# Mutations in a nanobody against bacterial 5'-nucleotidase

The target is a bacterial 5'-nucleotidase: MPYQIEDKFVTAVASSALFDLTESDSVFRTRGEDEYRQYQREHETDVLNTGVAFPLIKRLLSMNGATAEDQPVEVVLLSRNDPDTGLRVFKSIEHYKLPISRAVFVAGRNPFQYMEAFNASLFLSGNPADVKEAVERGFPAGCIYPTDFIDDDEDHWI

The starting nanobody, numbered sequentially along the chain: QVQLVESGGGLVQAGGSLRLSCAASGRDFSILAAGWFRQAPGKEREFVAVVLWKLGATDYAHSVKGRFTISRDNAKNTVYLQMNSLKPEDTAVYYCAVFVVEPSKPVLDYWGQGTQVTVSS

Folding the sequences together gives this model.
């Protein structure tokens, strides 16, 4: 039995790309960190809306089979959000029944050191600056852009 | 730069088969994933199939599952779409898309020019 040799397609995705954090980001920008944390705690049970990367991540995860040995894909959530936001993200993951194996919340610090630890094959973000930094460090990275159409739930590859 | 060459389209009777090919060539690139998309007249482009290059994991649109098979030849940087039990509803222009890693660039998608598949009843 291979214990570390198994190769997987590991995608690290920013939480703000997986879920729509627009409202909570607005609270942080306009009302500061303390109000933002209170807002997130008050909305802990409110499921986040899907973000621009959600359809892609769901499709990647659907490639996994029913057995532990048929798991060619792994998705790791990387986030600069604090632990309070992390609880809401976990609740949303459970609600959408996403089999995301690992998540790291680093409260605004740069998450790229964790890409090496996870042996990530791809980093996905809606933030062009983060994508540029990942590429400069030699990590494959793609930028995903938002869409305005609710009834047009198509994937956008970059 | 990466260049894509598609082939294998054409006219076929319902119930027939076609095999599409898409070969990628260039310098200093590796393929992360490749897939097929299609666009019927007056409709938006839709996903058909994808293969992740490293382990060969595949996924399909529901409408083609069981009838179409995506595969790749790692040595030739070529992705294939075997289309069996074709229906008139499969009539479309088929595009291959290849997602590549190149030095000092974000992952880029390259698209073929498209190949027409017409299924007559």
């Amino acid at each position: 039995m291979p214990y570390q040799i198994e190769d997987k397609f590991v995608t690290a995705v920013a939480s703000s790309a997986l879920f729509d954090l627009t409202e909570s980001d607005s609270v942080f920008r306009t009302r500061g960190e303390d109000e933002y944390r209170q807002y997130q705690r008050e909305h802990e049970t409110d499921v986040l809306n899907t973000g621009v990367a959600f359809p892609l991540i769901k499709r990647l995860l659907s490639m996994n089979g029913a057995t532990a040995e048929d798991q060619p894909v792994e998705v790791v959530l990387l986030s600069r959000n604090d632990p309070d936001t992390g609880l809401r993200v976990f609740k949303s993951i459970e609600h959408y029944k996403l089999p995301i194996s690992r998540a790291v919340f680093v409260a605004g610090r740069n998450p790229f050191q964790y890409m090496e630890a996870f042996n990530a094959s791809l980093f996905l973000s809606g933030n062009p600056a983060d994508v540029k930094e990942a590429v400069e460090r030699g990590f494959p990275a793609g930028c995903i852009y938002p869409t305005d159409f609710i009834d047009d739930d198509e994937d956008h590859w970059i | 730069q990466v260049q894509l060459v598609e082939s294998g389209g054409g006219l076929v009777q319902a119930g027939g088969s076609l095999r599409l090919s898409c070969a990628a060539s260039g310098r200093d690139f590796s393929i992360l994933a490749a897939g097929w998309f299609r666009q019927a007249p007056g409709k938006e482009r839709e996903f058909v199939a994808v293969v992740l290059w490293k382990l060969g994991a595949t996924d399909y649109a529901h409408s083609v599952k069981g009838r179409f098979t995506i595969s790749r030849d790692n040595a030739k940087n070529t992705v294939y779409l075997q289309m069996n039990s074709l229906k008139p509803e499969d009539t479309a222009v088929y595009y291959c898309a290849v997602f590549v890693v190149e030095p000092s660039k974000p992952v880029l998608d390259y698209w073929g020019q498209g190949t027409q598949v017409t299924v007559s009843s």

Every structure and binding effect described here is a computational prediction, and none has been measured.

## Round 1: arginine in place of Pro106

As long as arginine stands in place of Pro106 in CDR3, the binder is expected to outbind the starting design, and this variant becomes the incumbent. The proline rests against target Val135, whereas the arginine only grazes target Val135 and Ala141. The gain appears next door, where binder Lys105 settles against target Val135 and Gly138 and forms a backbone-to-backbone hydrogen bond with Ala141. Removing the rigid proline ring may free the loop to make that pairing.

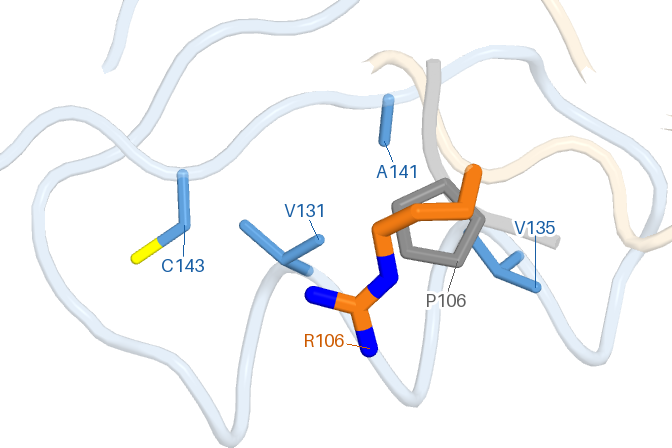
Arginine (orange) in place of Pro106 (gray), with target Val131, Val135, Ala141 and Cys143 in blue. Throughout, dashed lines are the polar contacts of just the one model drawn; only those that persist from model to model count as bonds in the text.

## Round 2: isoleucine in place of Thr58, methionine in place of Ser104

Modeling suggests that isoleucine in place of Thr58 and methionine in place of Ser104 together greatly loosen binding versus the incumbent, so neither is kept. Before the change, Thr58 in CDR2 only brushes target Met63, as Ser104 in CDR3 does target Val135. The variant has no reliable predicted placement on the target, so contacts cannot explain the loss or assign it to either mutation.

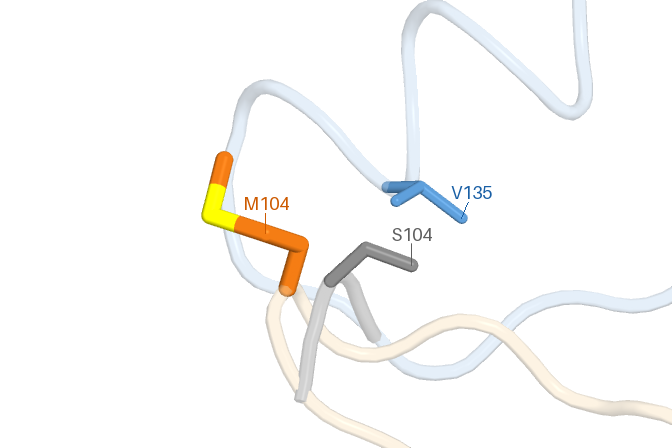
Methionine in place of Ser104, with target Val135.

## Round 3: tyrosine in place of Ala57, methionine in place of Ser104

Tyrosine in place of Ala57, with methionine in place of Ser104, renders the binder far less potent in predicted binding, and the incumbent stands. Ala57 in CDR2 lies against target Pro72, where a large ring may not fit, but the variant's pose is too uncertain to confirm this. Methionine at 104 is shared with the previous round, which makes it suspect, although it is not tested alone.

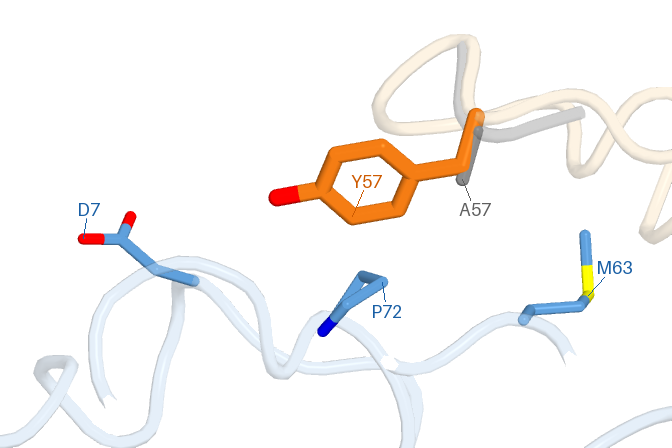
Tyrosine in place of Ala57, laid onto the earlier design's pose, with target Asp7, Met63 and Pro72.

## Round 4: valine in place of Asp109

As a variant of the incumbent, the design with valine in place of Asp109 is a stronger predicted binder, and it takes over. The aspartate, in CDR3, has no lasting contact with the target, while the valine meets target Ile158. The pose shifts, bringing binder Leu32 against target Phe9 and binder Leu108 against target Trp157. A small hydrophobic side chain probably suits Ile158 better than a carboxylate, which is costly to remove from water.

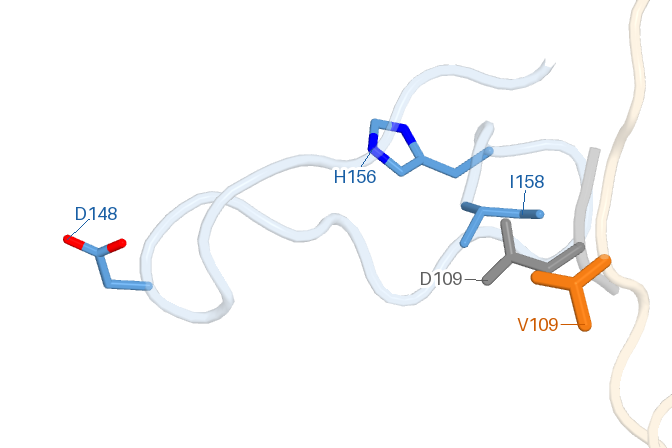
Valine in place of Asp109, with target Asp148, His156 and Ile158.

## Round 5: valine in place of Leu52, glycine in place of Val107

With valine in place of Leu52 and glycine in place of Val107, the modeled binder appears to fall far short of the incumbent, and both are dropped. Leu52 in CDR2 normally sits against target Phe9 and Met63. Val107 in CDR3 nestles among target Leu122, Pro140, Ala141 and Ile158, and pairs its backbone with Ala141.

The variant adopts a different pose. Binder residue 52 now meets target Pro140 and Ala141, while Gly107 makes backbone hydrogen bonds with the target's own Val52 and Leu56. Trimming two hydrophobic anchors at once plausibly undoes the original arrangement, though their shares cannot be separated.

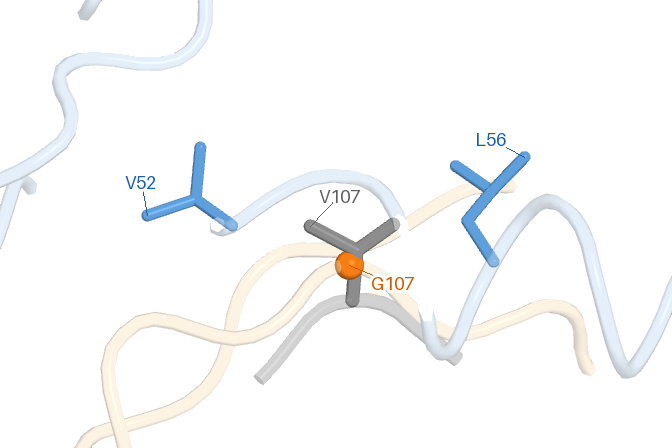
Glycine in place of Val107, with the old binder laid onto the new pose and target Val52 and Leu56 drawn.

## Round 6: glutamine in place of Val50, threonine in place of Leu55

Predicted affinity with glutamine in place of Val50 and threonine in place of Leu55 comes out far behind, leaving the incumbent unchanged. Both positions lie in CDR2, where Val50 contacts target Met63 and Leu55 leans on target Lys8, Phe9 and Pro72. No trustworthy pose emerges for the variant. Adding polar groups to largely nonpolar contacts is a likely cause, and either mutation could be responsible.

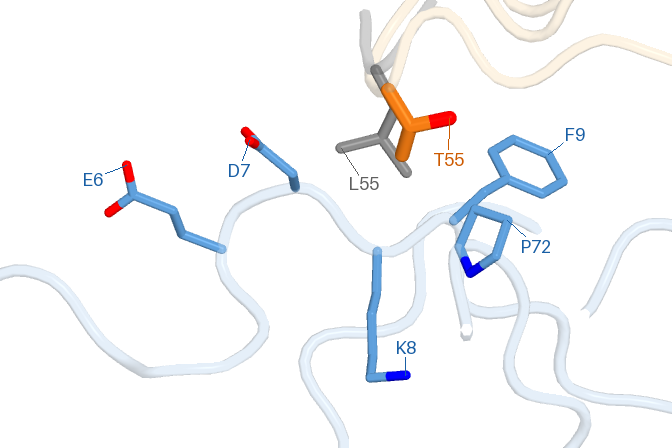
Threonine in place of Leu55, with target Glu6, Asp7, Lys8, Phe9 and Pro72.

## Round 7: leucine in place of Phe99

With leucine included in place of Phe99, the binder is expected to track the incumbent closely, and the phenylalanine stays. Either side chain at this CDR3 position reaches target Ile158, although the variant loses the contact between binder Leu55 and target Phe9. In this pose, hydrophobic bulk seems sufficient without an aromatic ring.

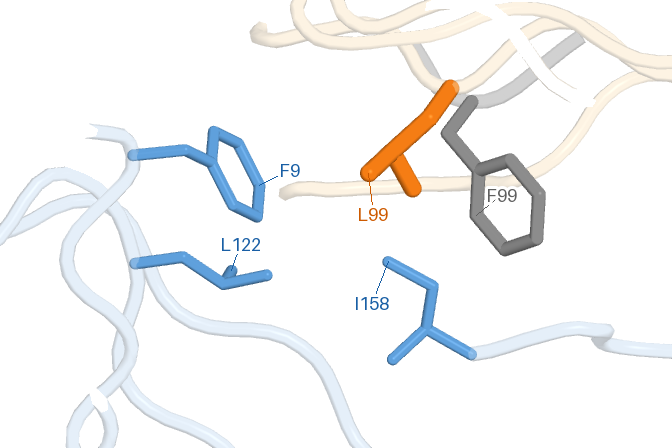
Leucine in place of Phe99, with target Phe9, Leu122 and Ile158.

## Round 8: tyrosine in place of Leu55

The modeled complex suggests that tyrosine in place of Leu55 loosens binding versus the incumbent, so the leucine is retained. The tyrosine still touches target Lys8 and Phe9, adds Asp7 and hydrogen-bonds to the backbone of Lys8, but it gives up the leucine's contact with Pro72. A hydrogen bond that competes with water may not repay the lost fit against the proline ring.

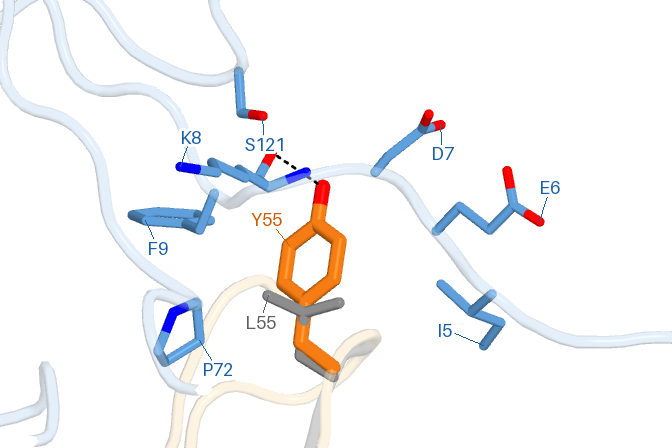
Tyrosine in place of Leu55, with target residues including Asp7, Lys8, Phe9 and Pro72.

## Round 9: arginine in place of Tyr110

Arginine in place of Tyr110 leaves the binder about as potent in predicted binding as the incumbent, and it is not adopted. The tyrosine, at the end of CDR3, makes no consistent target contact, and the arginine merely skims target Asp155 despite their opposite charges. Binder Val109 meanwhile trades target Ile158 for His156. Position 110 seems too peripheral to contribute much.

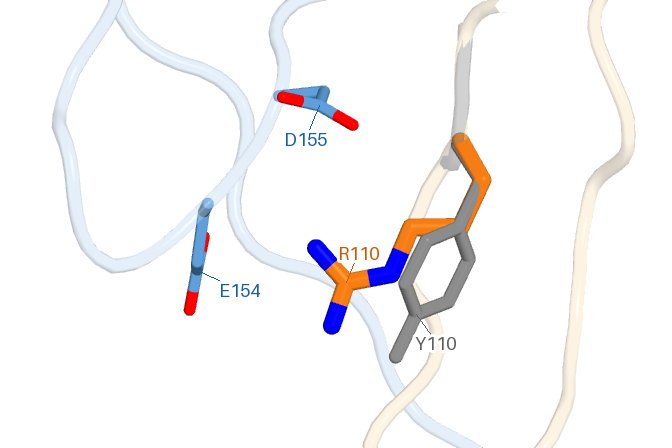
Arginine in place of Tyr110, with target Glu154 and Asp155.

## Round 10: tyrosine in place of Leu52, histidine in place of Val101

The variant with tyrosine in place of Leu52 and histidine in place of Val101 is a much weaker predicted binder than the incumbent and is set aside. Leu52 fits against target Phe9 and Met63, and Val101 in CDR3 against target Pro140. Larger, more polar rings may disturb either nonpolar contact, but the variant cannot be positioned with enough confidence to tell.

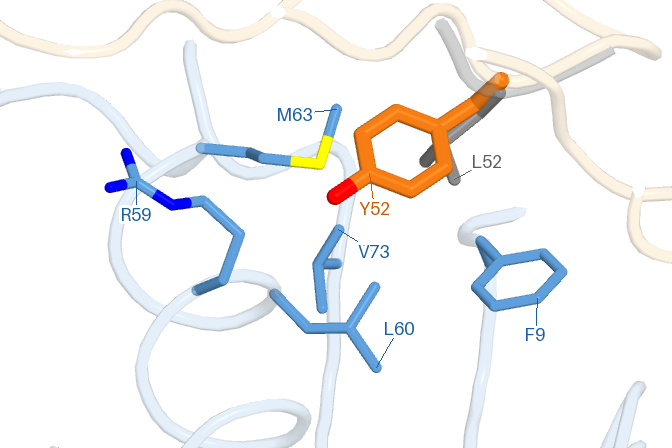
Tyrosine in place of Leu52, laid onto the earlier design's pose, with target Phe9, Arg59, Leu60, Met63 and Val73.

## Round 11: methionine in place of Leu52

With methionine in place of Leu52, the binder is predicted to underperform the incumbent by a wide margin, and the leucine stays. The methionine keeps the contacts with target Phe9 and Met63 and also reaches Leu60. However, binder Leu55 loses target Phe9 and Pro72, and binder Leu108 loses target Trp157. Hydrophobicity alone seems insufficient here: the branched shape of leucine may be what lets the surrounding interface seat properly.

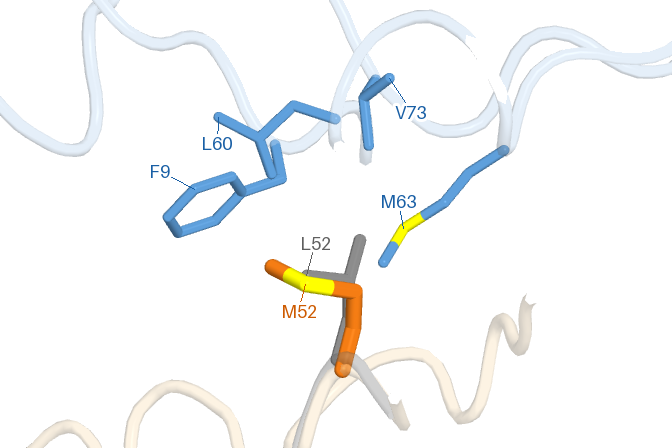
Methionine in place of Leu52, with target Phe9, Leu60, Met63 and Val73.

## Round 12: alanine in place of Val101, aspartate in place of Glu102

Set against the incumbent, computed affinity with alanine in place of Val101 and aspartate in place of Glu102 comes out far behind, and both are discarded. The alanine loses the valine's hold on target Pro140, while neither acid at 102 engages the target steadily. Binder Leu32 also parts from target Phe9, and binder Lys105 from target Val135. The missing Pro140 contact is a plausible cause, but the aspartate could also alter the shape of CDR3.

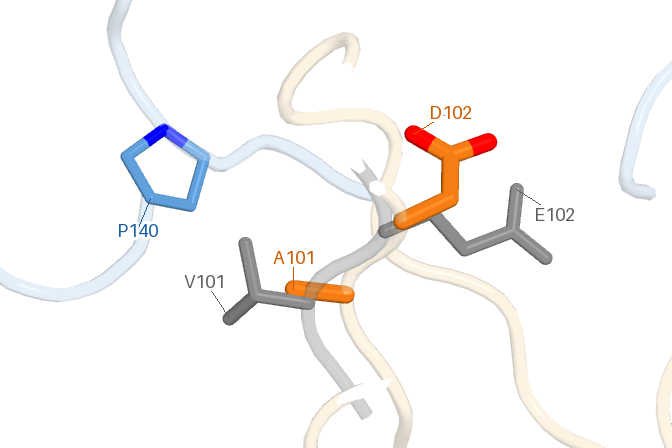
Alanine in place of Val101 and aspartate in place of Glu102, with target Pro140.

## Round 13: isoleucine in place of Val101

A binder carrying isoleucine in place of Val101 is expected to stay level with the incumbent, which keeps its valine. Both branched side chains rest on target Pro140, and the extra carbon brings no evident benefit. Binder Val109 loses its contact with target Ile158, again at little apparent cost.

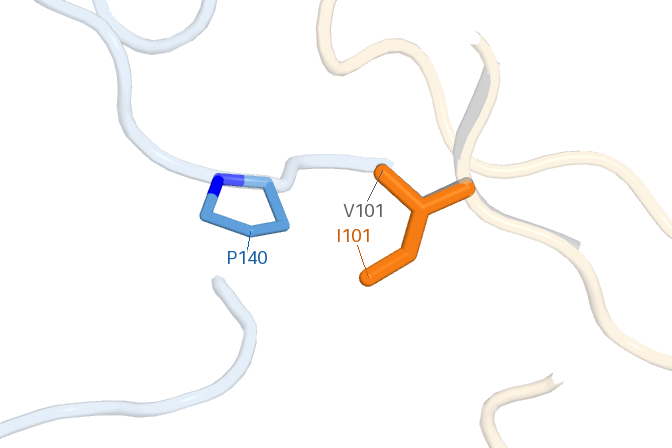
Isoleucine in place of Val101, with target Pro140.

## Round 14: isoleucine in place of Ala33, asparagine in place of Leu108

The modeled complex suggests that isoleucine in place of Ala33 and asparagine in place of Leu108 together tighten binding, making this the new incumbent. In CDR1, the isoleucine reaches target Phe9, where the alanine has no stable contact. In CDR3, the asparagine gives up the leucine's contact with target Trp157 and finds no steady replacement.

The pose shifts, so that framework Glu44 meets target Ile150, binder Phe99 meets target Leu56, and binder Arg106 meets target Val131, while binder Val109 leaves target Ile158. Fuller burial of Phe9 may help, as may release from Trp157, and neither mutation can be credited alone.

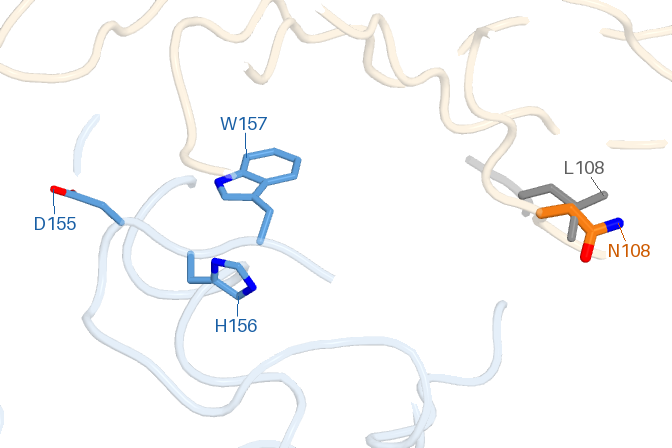
Asparagine in place of Leu108, with target Asp155, His156 and Trp157.

## Round 15: isoleucine in place of Val50, alanine in place of Val100

Isoleucine in place of Val50, with alanine in place of Val100, renders the binder neither clearly more nor less potent in predicted binding, so the incumbent remains. Val50 touches target Arg59 and Met63, while the isoleucine keeps only Met63. Position 100 in CDR3 has no regular target contact in either form. Binder Ala57 gains target Met63 as binder Asp59 loses its packing against target Arg59 and Met63, changes that may roughly cancel.

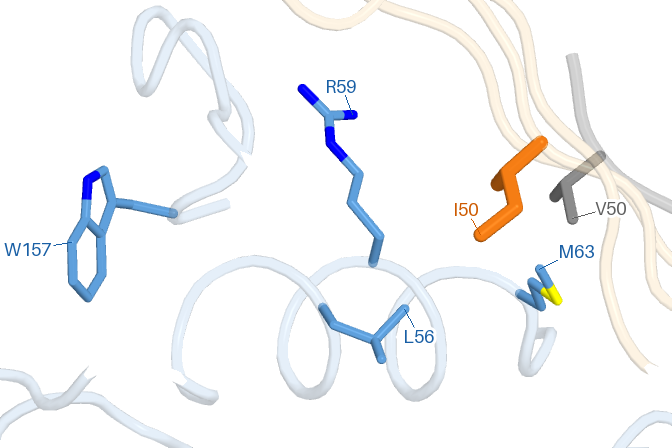
Isoleucine in place of Val50, with target Leu56, Arg59, Met63 and Trp157.

## The resulting design and what the target favors

The best design is the round 14 variant, predicted to bind far better than the start. It carries isoleucine in place of Ala33, arginine in place of Pro106, asparagine in place of Leu108 and valine in place of Asp109.

Its sequence is: QVQLVESGGGLVQAGGSLRLSCAASGRDFSILIAGWFRQAPGKEREFVAVVLWKLGATDYAHSVKGRFTISRDNAKNTVYLQMNSLKPEDTAVYYCAVFVVEPSKRVNVYWGQGTQVTVSS

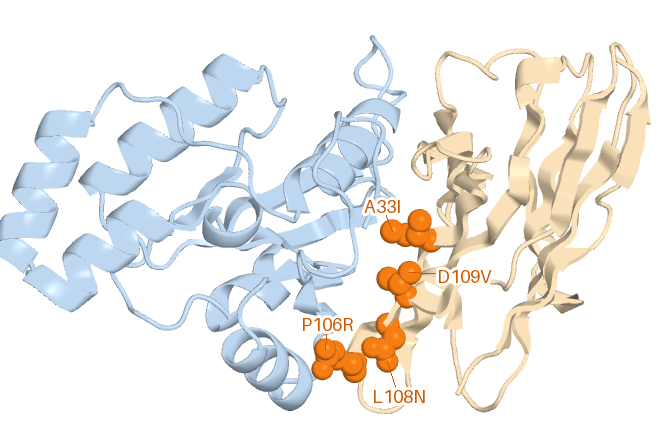
The whole final complex, with the target pale blue, the binder pale orange and the side chains that differ from the start as orange spheres.

The final interface is modeled with confidence, and the predictions favor branched hydrophobic side chains on two target patches. Around target Phe9, Met63 and Pro72, these are binder Leu32, Ile33, Val50, Leu52 and Leu55, joined by the small Ala57. Leucine outperforms the single replacements tried at both 52 and 55, while position 50 appears to tolerate isoleucine. Alongside, binder Asp59 forms a salt bridge with target Arg59 and a hydrogen bond with Ser62, and binder Phe47 and the Tyr60 backbone also engage that arginine, though these three positions are untested.

Around target Leu122, Pro140 and Ala141, the predictions favor valine or isoleucine at binder position 101, retention of Val107, and a loop in which both Lys105 and Val107 pair their backbones with target Ala141. They prefer arginine to proline at 106 and valine to aspartate at 109, even though that valine's direct contact does not persist. Positions 99, 100 and 110 accept the replacements tried.

The predictions argue against methionine at 52 and tyrosine at 55, although each makes new contacts. Less certainly, because the mutations come in pairs, they disfavor shrinking the anchors at 52, 101 and 107, introducing polar groups at 50, 52, 55 and 101, and adding bulk at 57, 58 and 104.